Q: What is the target, and where is the site?

A: It is a phage tail assembly protein from an unclassified Brevundimonas, possibly just one domain. The site is mostly loops, bordered by helix and strand. All structures and outcomes here are computed predictions, untested by experiment.

Q: The target sequence is: MTDKTPTAVAVASSNITVVKDSDGRELHIKKLNTLEGAKLTRACGDAASNQPYMIYATLAASVRQIDDTPMQFPKSVDQVESLIGRLDDAGMEAVARWAESLAPQNQDDVWSAAKN

The starting antibody Fv, numbered sequentially along each chain, is: VH: QVQLQQSDAELVKPGASVKISCKASGYTFTNYYMHWAKQKPEQGLEWIGYIRISNLNTKYNEKFKGKATLTADKSSSTAYMQLNSLTSEDSAVYFCKRGSVDHWGQGTTLTVSS VL: DIQMTQSPASLSVSVGETVTITCRASENIDSALAWYQQKQGKSPQLLVYAADELADGVPSRFSGSGSGTQYSLKINSLQSEDFGSYYCQHVYDTPYTFGGGTRLEIK

Co-folded model of the target and the binder:
């Protein structure tokens, strides 16, 4: 028997963090697993050697849903940049703050790389 | 297991109001929006609106402003849609759904008959 | 409001064939699109979200594609349980409008 569970809000399963950005949007955030990280690296192509770029891409791809809209997992640099644009400064700052809560060491390095 | 259990079918007269319920179970009710949709055989599916359960804020399709009122009771994990000033155009199946693209209730058939 | 134009309105095909259903949005919806299947007398069920992400438990013969304003649902090697109605819906900006539907019937 196949049990169909909703996947559009699969980010609401375990390990999902909901944060509010400065524009009042609810961001549903989940750390990338290994496969997702590999897929994102492939999606970034030549840009994957740019560490500051990969930090932005990883932050954006960690956002699985904005308010009630599930986000497409990016498959190209164009899609990564579209997602960053949709998050805007308010969303990117919120997901960066979440990322800081996961990595208590070298917090300045995370923020410096994201601002480059 | 996620379940959305809607209230029973209603047969009502024009001009009346009805309140359809949608009881949620199997997940954290306040973590999701509840959406409502209308389906008529000839007209297909129409999005009515949502309620963000965490803060009870609503958004409506302009077509349904004044017709539909969305509320929720966090303590009973139940969302409600009230439809006012009913006419035969309101006869349809109404669905609640968790999230914009997610799980659907079983539907509530509303028949408005003179 | 963003209008969703879904085609074809109906389609008669045989088991084993490949089917493509399309939705065109009146403006960019940035892949914020879902596909649903609805069998007679049942609620719709999610097949695809975010244009190309397959919902859990949905057979791999279903796939979504598209970007911008043009989107497609493809069903490879159609099975007898796939007959029914199909709808797209954008979830980009309110109101979250649906396509007019596609009734898929056995030939």
């Amino acid at each position: 028997m196949t049990d169909k569970t909703p996947t559009a809000v699969a980010v609401a399963s375990s390990n999902i963090t909901v944060v509010k950005d400065s524009d009042g949007r609810e961001l549903h955030i989940k750390k990338l697993n290994t496969l997702e990280g590999a897929k994102l690296t492939r999606a970034c192509g030549d840009a994957a050697s740019n560490q500051p770029y990969m930090i932005y891409a990883t932050l954006a791809a960690s956002v699985r849903q904005i308010d009630d809209t599930p986000m497409q997992f990016p498959k190209s640099v164009d899609q990564v940049e579209s997602l960053i644009g949709r998050l805007d400064d308010a969303g990117m700052e919120a997901v960066a703050r979440w990322a800081e809560s996961l990595a208590p060491q070298n917090q300045d390095d995370v923020w410096s790389a994201a601002k480059n | 297991q996620v379940q959305l259990q809607q209230s029973d079918a209603e047969l009502v007269k024009p001009g009346a109001s009805v309140k359809i319920s949608c009881k949620a179970s199997g997940y954290t009710f306040t973590n999701y929006y509840m959406h409502w949709a209308k389906q008529k055989p000839e007209q297909g599916l129409e999005w009515i609106g949502y309620i963000r359960i965490s803060n009870l804020n609503t958004k409506y399709n302009e077509k349904f402003k004044g017709k539909a009122t969305l509320t929720a009771d966090k303590s009973s994990s139940t969302a409600y849609m009230q439809l006012n000033s009913l006419t035969s155009e309101d006869s349809a199946v109404y669905f609640c759904k968790r999230g914009s693209v997610d799980h659907w209730g079983q539907g509530t058939t509303l028949t408005v008959s003179s | 409001d963003i209008q969703m134009t879904q085609s074809p309105a109906s389609l008669s095909v045989s088991v084993g064939e490949t089917v493509t259903i399309t939705c065109r949005a009146s403006e960019n919806i940035d892949s914020a699109l879902a596909w649903y299947q609805q069998k007679q007398g049942k609620s719709p069920q999610l097949l695809v979200y975010a244009a190309d992400e397959l919902a859990d438990g949905v057979p791999s013969r279903f796939s979504g594609s598209g970007s911008g304003t043009q989107y497609s649902l493809k069903i490879n090697s159609l099975q007898s349980e796939d007959f029914g109605s199909y709808y797209c819906q954008h979830v980009y900006d309110t109101p979250y409008t649906f396509g007019g539907g596609t009734r898929l019937e056995i030939k």

How do they meet?

A: Heavy Tyr33, His35 and Ser100 gather around target Asp68. Light Asp52 and Glu53 form salt bridges with target Lys75, while light Tyr92 lies against target Arg86.

Q: Is binding better after light A51V/D56K/Y92W, or not?

A: Better, the model predicts, and this mutant becomes the current lead. The pose shifts, and light Val51 rests against target Gln72, which alanine only grazed. Light Trp92 keeps the packing on target Arg86 without the backbone hydrogen bond, and light Lys56 finds no steady partner. Added packing may explain the gain, but no edit is isolated.

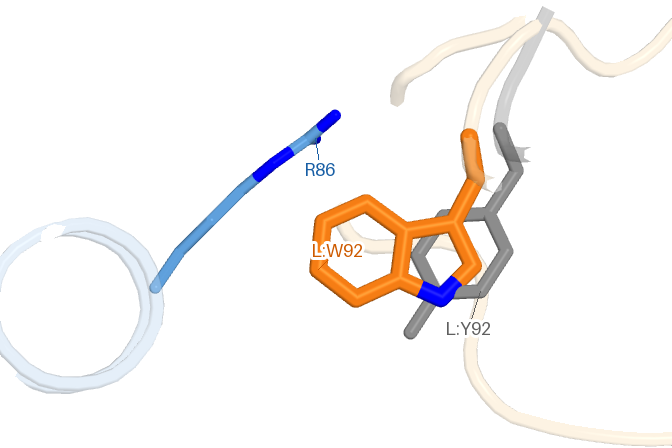
Light Y92W beside target Arg86, with the old side chain gray, the new one orange and target residues blue. Here and below, any dashes link polar atoms that lie close in one sampled model; some don't hold up in repeat predictions, and the text doesn't count them.

Q: Would light Y49F/A50L/W92Q outcompete the current lead?

A: No, it is predicted to lose badly, with no reliable placement on the target. Light Ala50 sits against target Gln72, where leucine may not fit, and glutamine removes the light Trp92 ring from target Arg86. Light Tyr49 makes only glancing contact in the current lead.

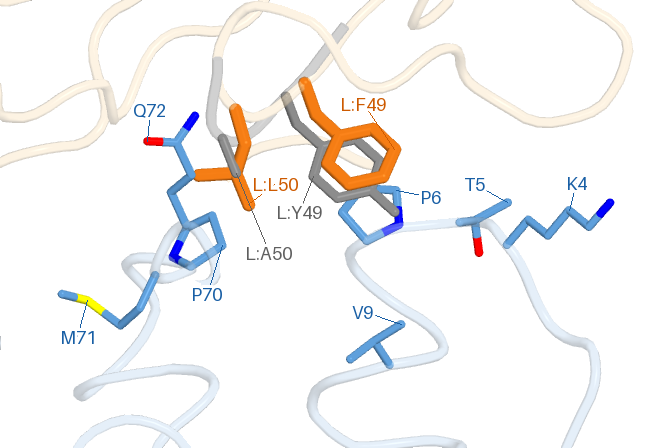
Light Y49F/A50L near target Pro6, Val9, Pro70 and Gln72.

Q: Is heavy S100T with light W92F stronger or weaker?

A: Much weaker in the prediction, and the model cannot settle on a pose. Heavy Ser100 hydrogen-bonds to target Asp68 through both side chain and backbone, so threonine's extra methyl may crowd it. Light Phe92 also offers target Arg86 a smaller ring.

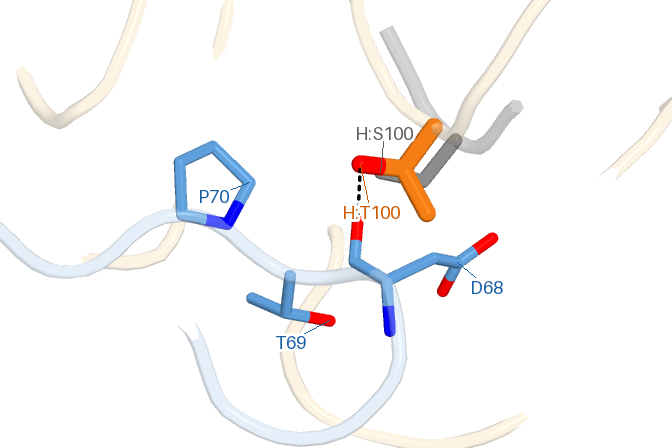
Heavy S100T beside target Asp68, Thr69 and Pro70.

Q: What's the likely effect of light D30L/Y49L?

A: Likely a loss in predicted binding, again without a dependable pose. Leucine cannot reproduce the hydrogen bond from light Asp30 to target Ser82, and light 49 loses its ring near target Val9 and Pro70. Either could matter.

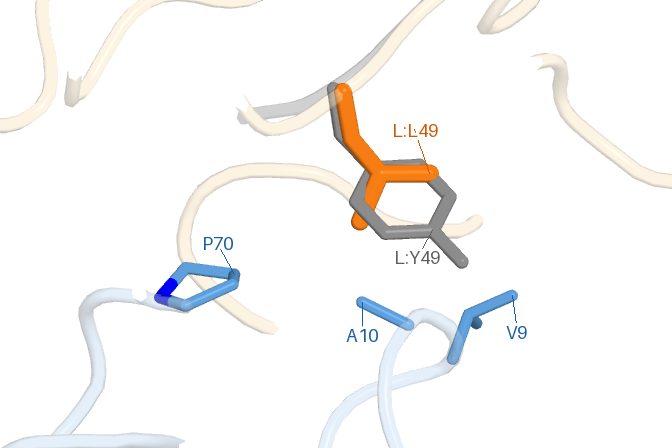
Light Y49L, overlaid on the earlier pose, near target Val9, Ala10 and Pro70.

Q: Does heavy Y33F with light A32H/D52T help or hurt?

A: It is predicted to hurt greatly, leaving the placement uncertain. Light Asp52 hydrogen-bonds to target Gln72 and pairs with target Lys75, and threonine lacks its charge. Light His32 adds bulk near target Thr69, while heavy 33 loses its hydroxyl beside target Asp68.

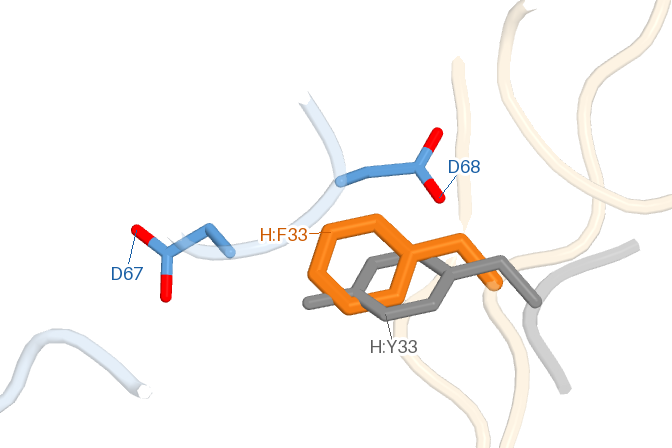
Heavy Y33F next to target Asp67 and Asp68.

Q: Is binding better after heavy Y33F with light K56D?

A: Yes, by prediction, and both edits are carried forward. Heavy Phe33 now covers target Asp67 as well as Asp68, and the restored light Asp56 touches target Lys4. Heavy Arg98 and Asp102 gain hydrogen bonds to target Thr5 and Thr7, respectively. This suggests the light edits caused the previous mutant's loss.

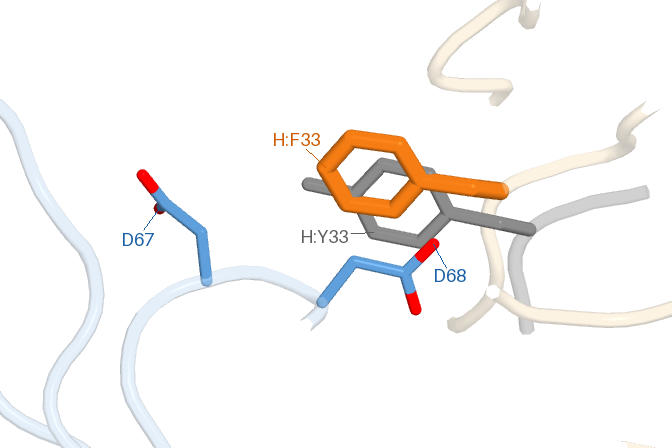
Heavy Y33F with target Asp67 and Asp68.

Q: Would heavy N31G/S54E outcompete the current lead?

A: Plausibly not; they are evenly matched in the model, so the lead stays. Neither original residue has a steady contact. In a shifted pose, heavy Glu54 forms a salt bridge with target Lys20 but approaches the like-charged target Glu26, and heavy Gly31 brushes target Lys4. Hydrogen bonds to target Thr5 disappear, so gains and losses may cancel.

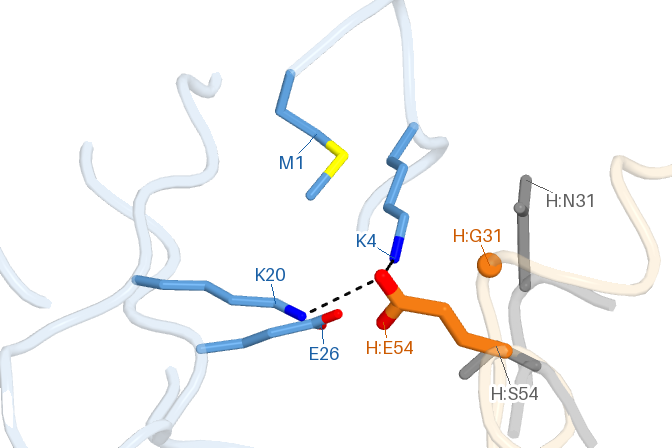
Heavy N31G/S54E near target Lys4, Lys20 and Glu26.

Q: Stronger or weaker for heavy S100T with light V91T/W92Y?

A: Weaker, as modelled. Heavy Thr100 keeps only the hydrogen bond to the backbone of target Asp68, losing serine's other bond and its packing. Light Thr91 loses valine's backbone bond to target Thr69. Light Tyr92 preserves the contacts with target Arg86, which points toward the threonines.

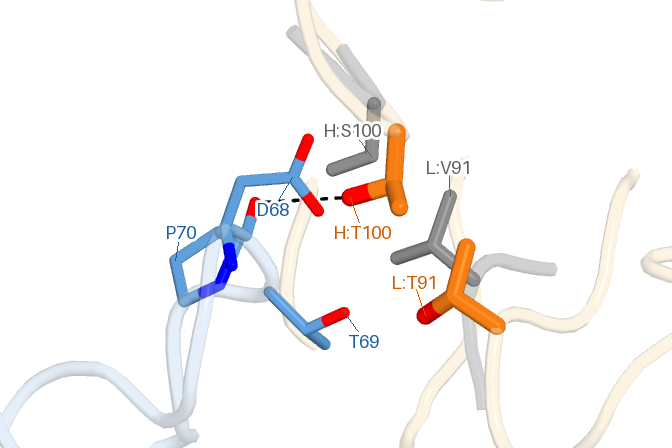
Heavy S100T and light V91T around target Asp68, Thr69 and Pro70.

Q: What's the likely effect of heavy F33Y/G99Y with light D52Q?

A: A large predicted loss, with no convincing pose. Light Gln52 cannot keep the salt bridge to target Lys75. Heavy Tyr99 puts a ring where glycine skims target Asp68, and heavy Tyr33 adds a hydroxyl nearby, so crowding is also possible.

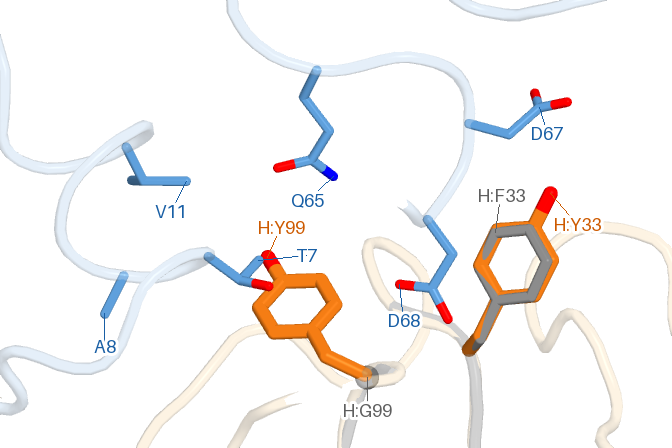
Heavy F33Y/G99Y, overlaid on the earlier pose, near target Thr7, Asp67 and Asp68.

Q: Does heavy N31G with light I29T/A32S help or hurt?

A: It helps, according to the model, and all three edits join the current lead. Heavy Gly31 makes a backbone-to-backbone hydrogen bond with target Val9, which heavy Phe33 now also touches. Light Ser32 offers target Arg86 a hydroxyl that alanine lacks, gaining a hydrogen bond. Light 29 has no steady contact either way. Light Val91 loses its bond to target Thr69, and since N31G also appeared in a neutral mutant, the credit belongs to the combination.

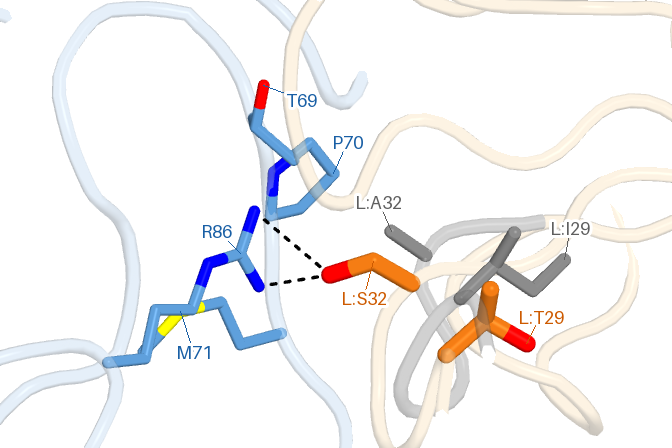
Light I29T/A32S near target Thr69, Met71 and Arg86.

Q: Is binding better after heavy Y32R/S100G?

A: No, it is predicted to be far worse. Heavy Tyr32 hydrogen-bonds to target Asp3 and lies against target Thr7 and Ala8; arginine loses all that and merely grazes target Asp68. Heavy Gly100 drops serine's bonds to that aspartate. The pose shifts and contacts with target Val9 go too, suggesting two anchors have loosened together.

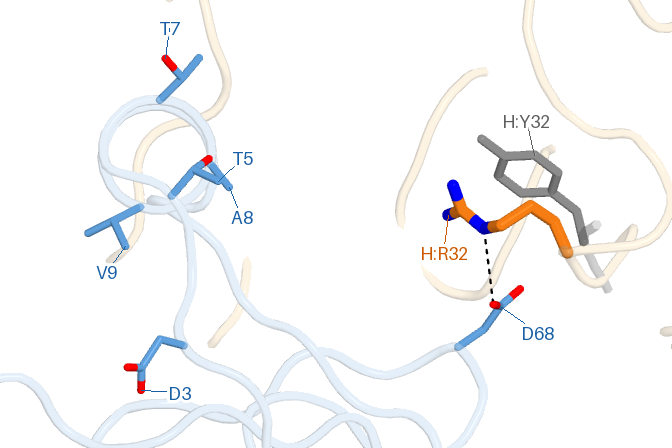
Heavy Y32R among target Asp3, Thr7, Ala8 and Asp68.

Q: Would heavy L56G with light T94S/Y96K outcompete the current lead?

A: Plausibly not; the prediction is a tie, and the lead stays. These positions are peripheral, with only light Tyr96 brushing target Thr69, and no replacement makes steady contact. Elsewhere, a new salt bridge from light Asp30 to target Arg86 may offset lost heavy contacts with target Thr7, Ala8 and Val9.

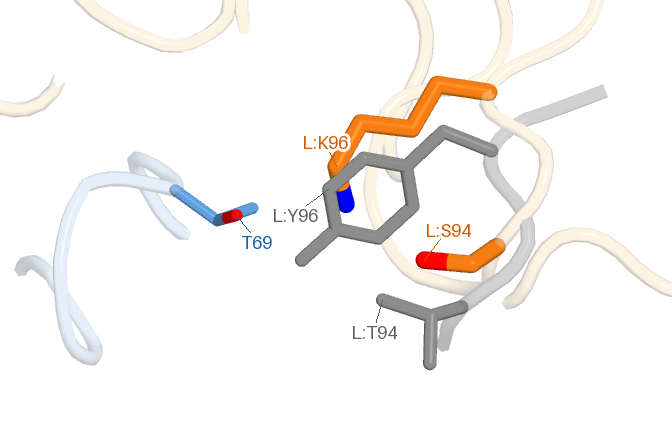
Light T94S/Y96K near target Thr69.

Q: Stronger or weaker for heavy Y27Q/R98K with light D52F?

A: Far weaker by prediction, with no trustworthy placement. Light Phe52 can supply neither the hydrogen bond to target Gln72 nor the charge for target Lys75. Heavy Lys98 stays positive but may not bridge target Asp3 and Thr5 as arginine does. Heavy Tyr27 only skims target Asp3.

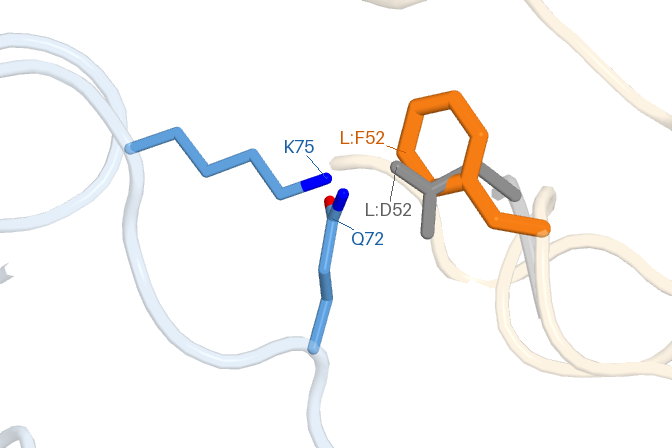
Light D52F beside target Gln72 and Lys75.

Q: What's the likely effect of heavy G26M/G31L with light A50F?

A: Likely a large loss in computed binding. Heavy Leu31 trades the backbone bond to target Val9 for packing on target Val11, and heavy 26 remains out of contact. Light Phe50 adds target Pro70 to alanine's contacts with target Met71 and Gln72. However, the salt bridge from heavy Arg52 to target Asp67 and the bond from heavy Asp102 to target Thr7 vanish. The bulk may displace these polar contacts.

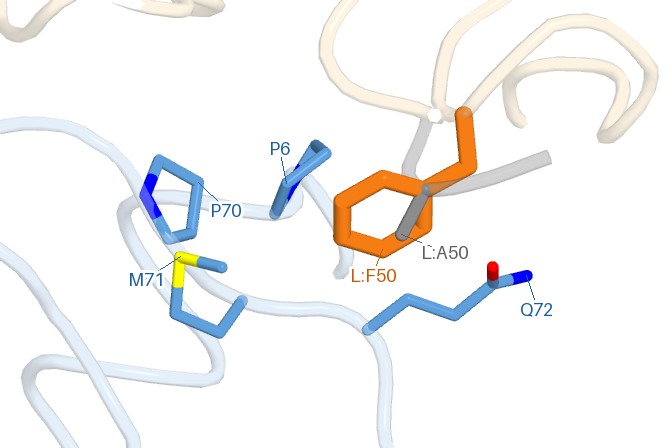
Light A50F against target Pro70, Met71 and Gln72.

Q: Does heavy G31D with light S32L/W92Y help or hurt?

A: Neither, in the model, so the lead is unchanged. The pose shifts and heavy Asp31 lets go of target Val9. Light Leu32 exchanges its hydrogen bond for packing on target Met71 and Arg86, while light Tyr92 holds target Arg86 but loses target Ser82. New hydrogen bonds to target Thr69 and Gln72 may compensate.

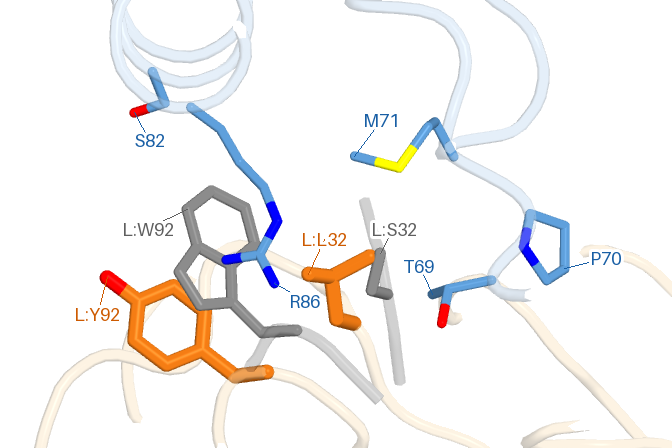
Light S32L/W92Y near target Met71, Ser82 and Arg86.

Q: Is binding better after heavy G31D/F33Y with light W92Y?

A: No, the prediction is worse. Heavy Asp31 keeps the backbone bond to target Val9, so that bond does not require glycine. But heavy Tyr33 and Arg52 lose target Asp67, and light Tyr92 loses target Ser82 and the backbone bond to target Arg86. These losses may outweigh new light contacts with target Gln72 and Lys75.

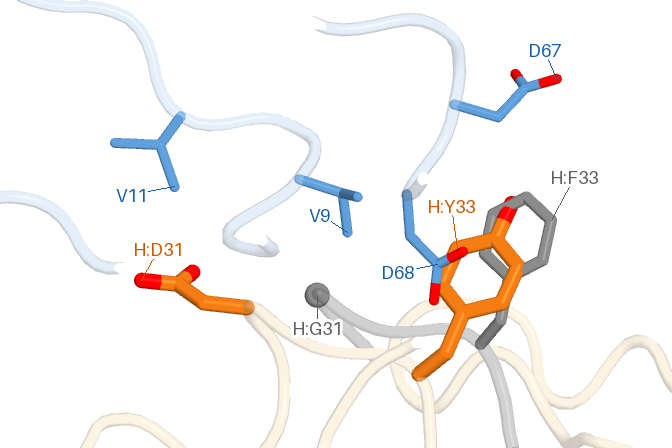
Heavy G31D/F33Y near target Val9, Val11, Asp67 and Asp68.

Q: Which design is best overall?

A: The one carrying heavy N31G/Y33F and light I29T/A32S/A51V/Y92W. It is predicted to bind far better than the start, with moderate confidence in the interface.

Its sequence is: VH: QVQLQQSDAELVKPGASVKISCKASGYTFTGYFMHWAKQKPEQGLEWIGYIRISNLNTKYNEKFKGKATLTADKSSSTAYMQLNSLTSEDSAVYFCKRGSVDHWGQGTTLTVSS VL: DIQMTQSPASLSVSVGETVTITCRASENTDSSLAWYQQKQGKSPQLLVYAVDELADGVPSRFSGSGSGTQYSLKINSLQSEDFGSYYCQHVWDTPYTFGGGTRLEIK

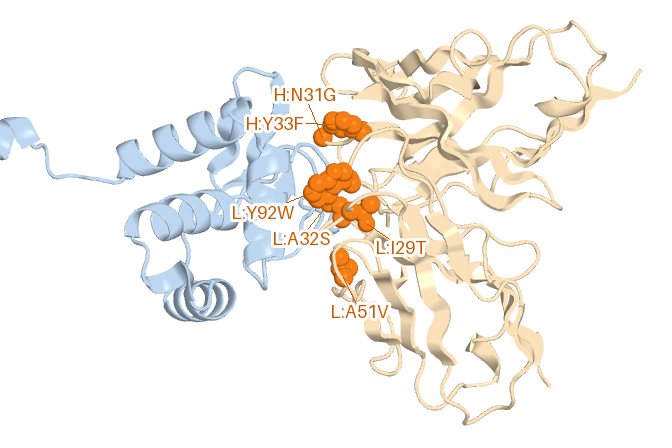
The final complex, with the target pale blue, the binder pale orange and side chains that differ from the start as orange spheres.

Q: What does this target want from a binder?

A: The predictions favor small heavy Ser100 and His35 hydrogen-bonding to target Asp68, with Phe33 packed alongside and Arg52 pairing with target Glu26 and Asp67. Heavy Gly31, Tyr32, Arg98 and Asp102 hold the target's N-terminal loop through backbone bonding, ring packing and polar contacts.

On the light chain, they favor acidic Asp52 at target Lys75, compact Ala50 and Val51 at target Gln72, Asp30 at target Ser82, and Trp92 with Ser32 at target Arg86, although tyrosine and leucine together are tolerated at those last two positions.

They disfavor removing the charge at light 52, enlarging light 50, or replacing heavy Ser100. Every such mutant fares worse, but each carries other edits too, so these cautions remain inferences.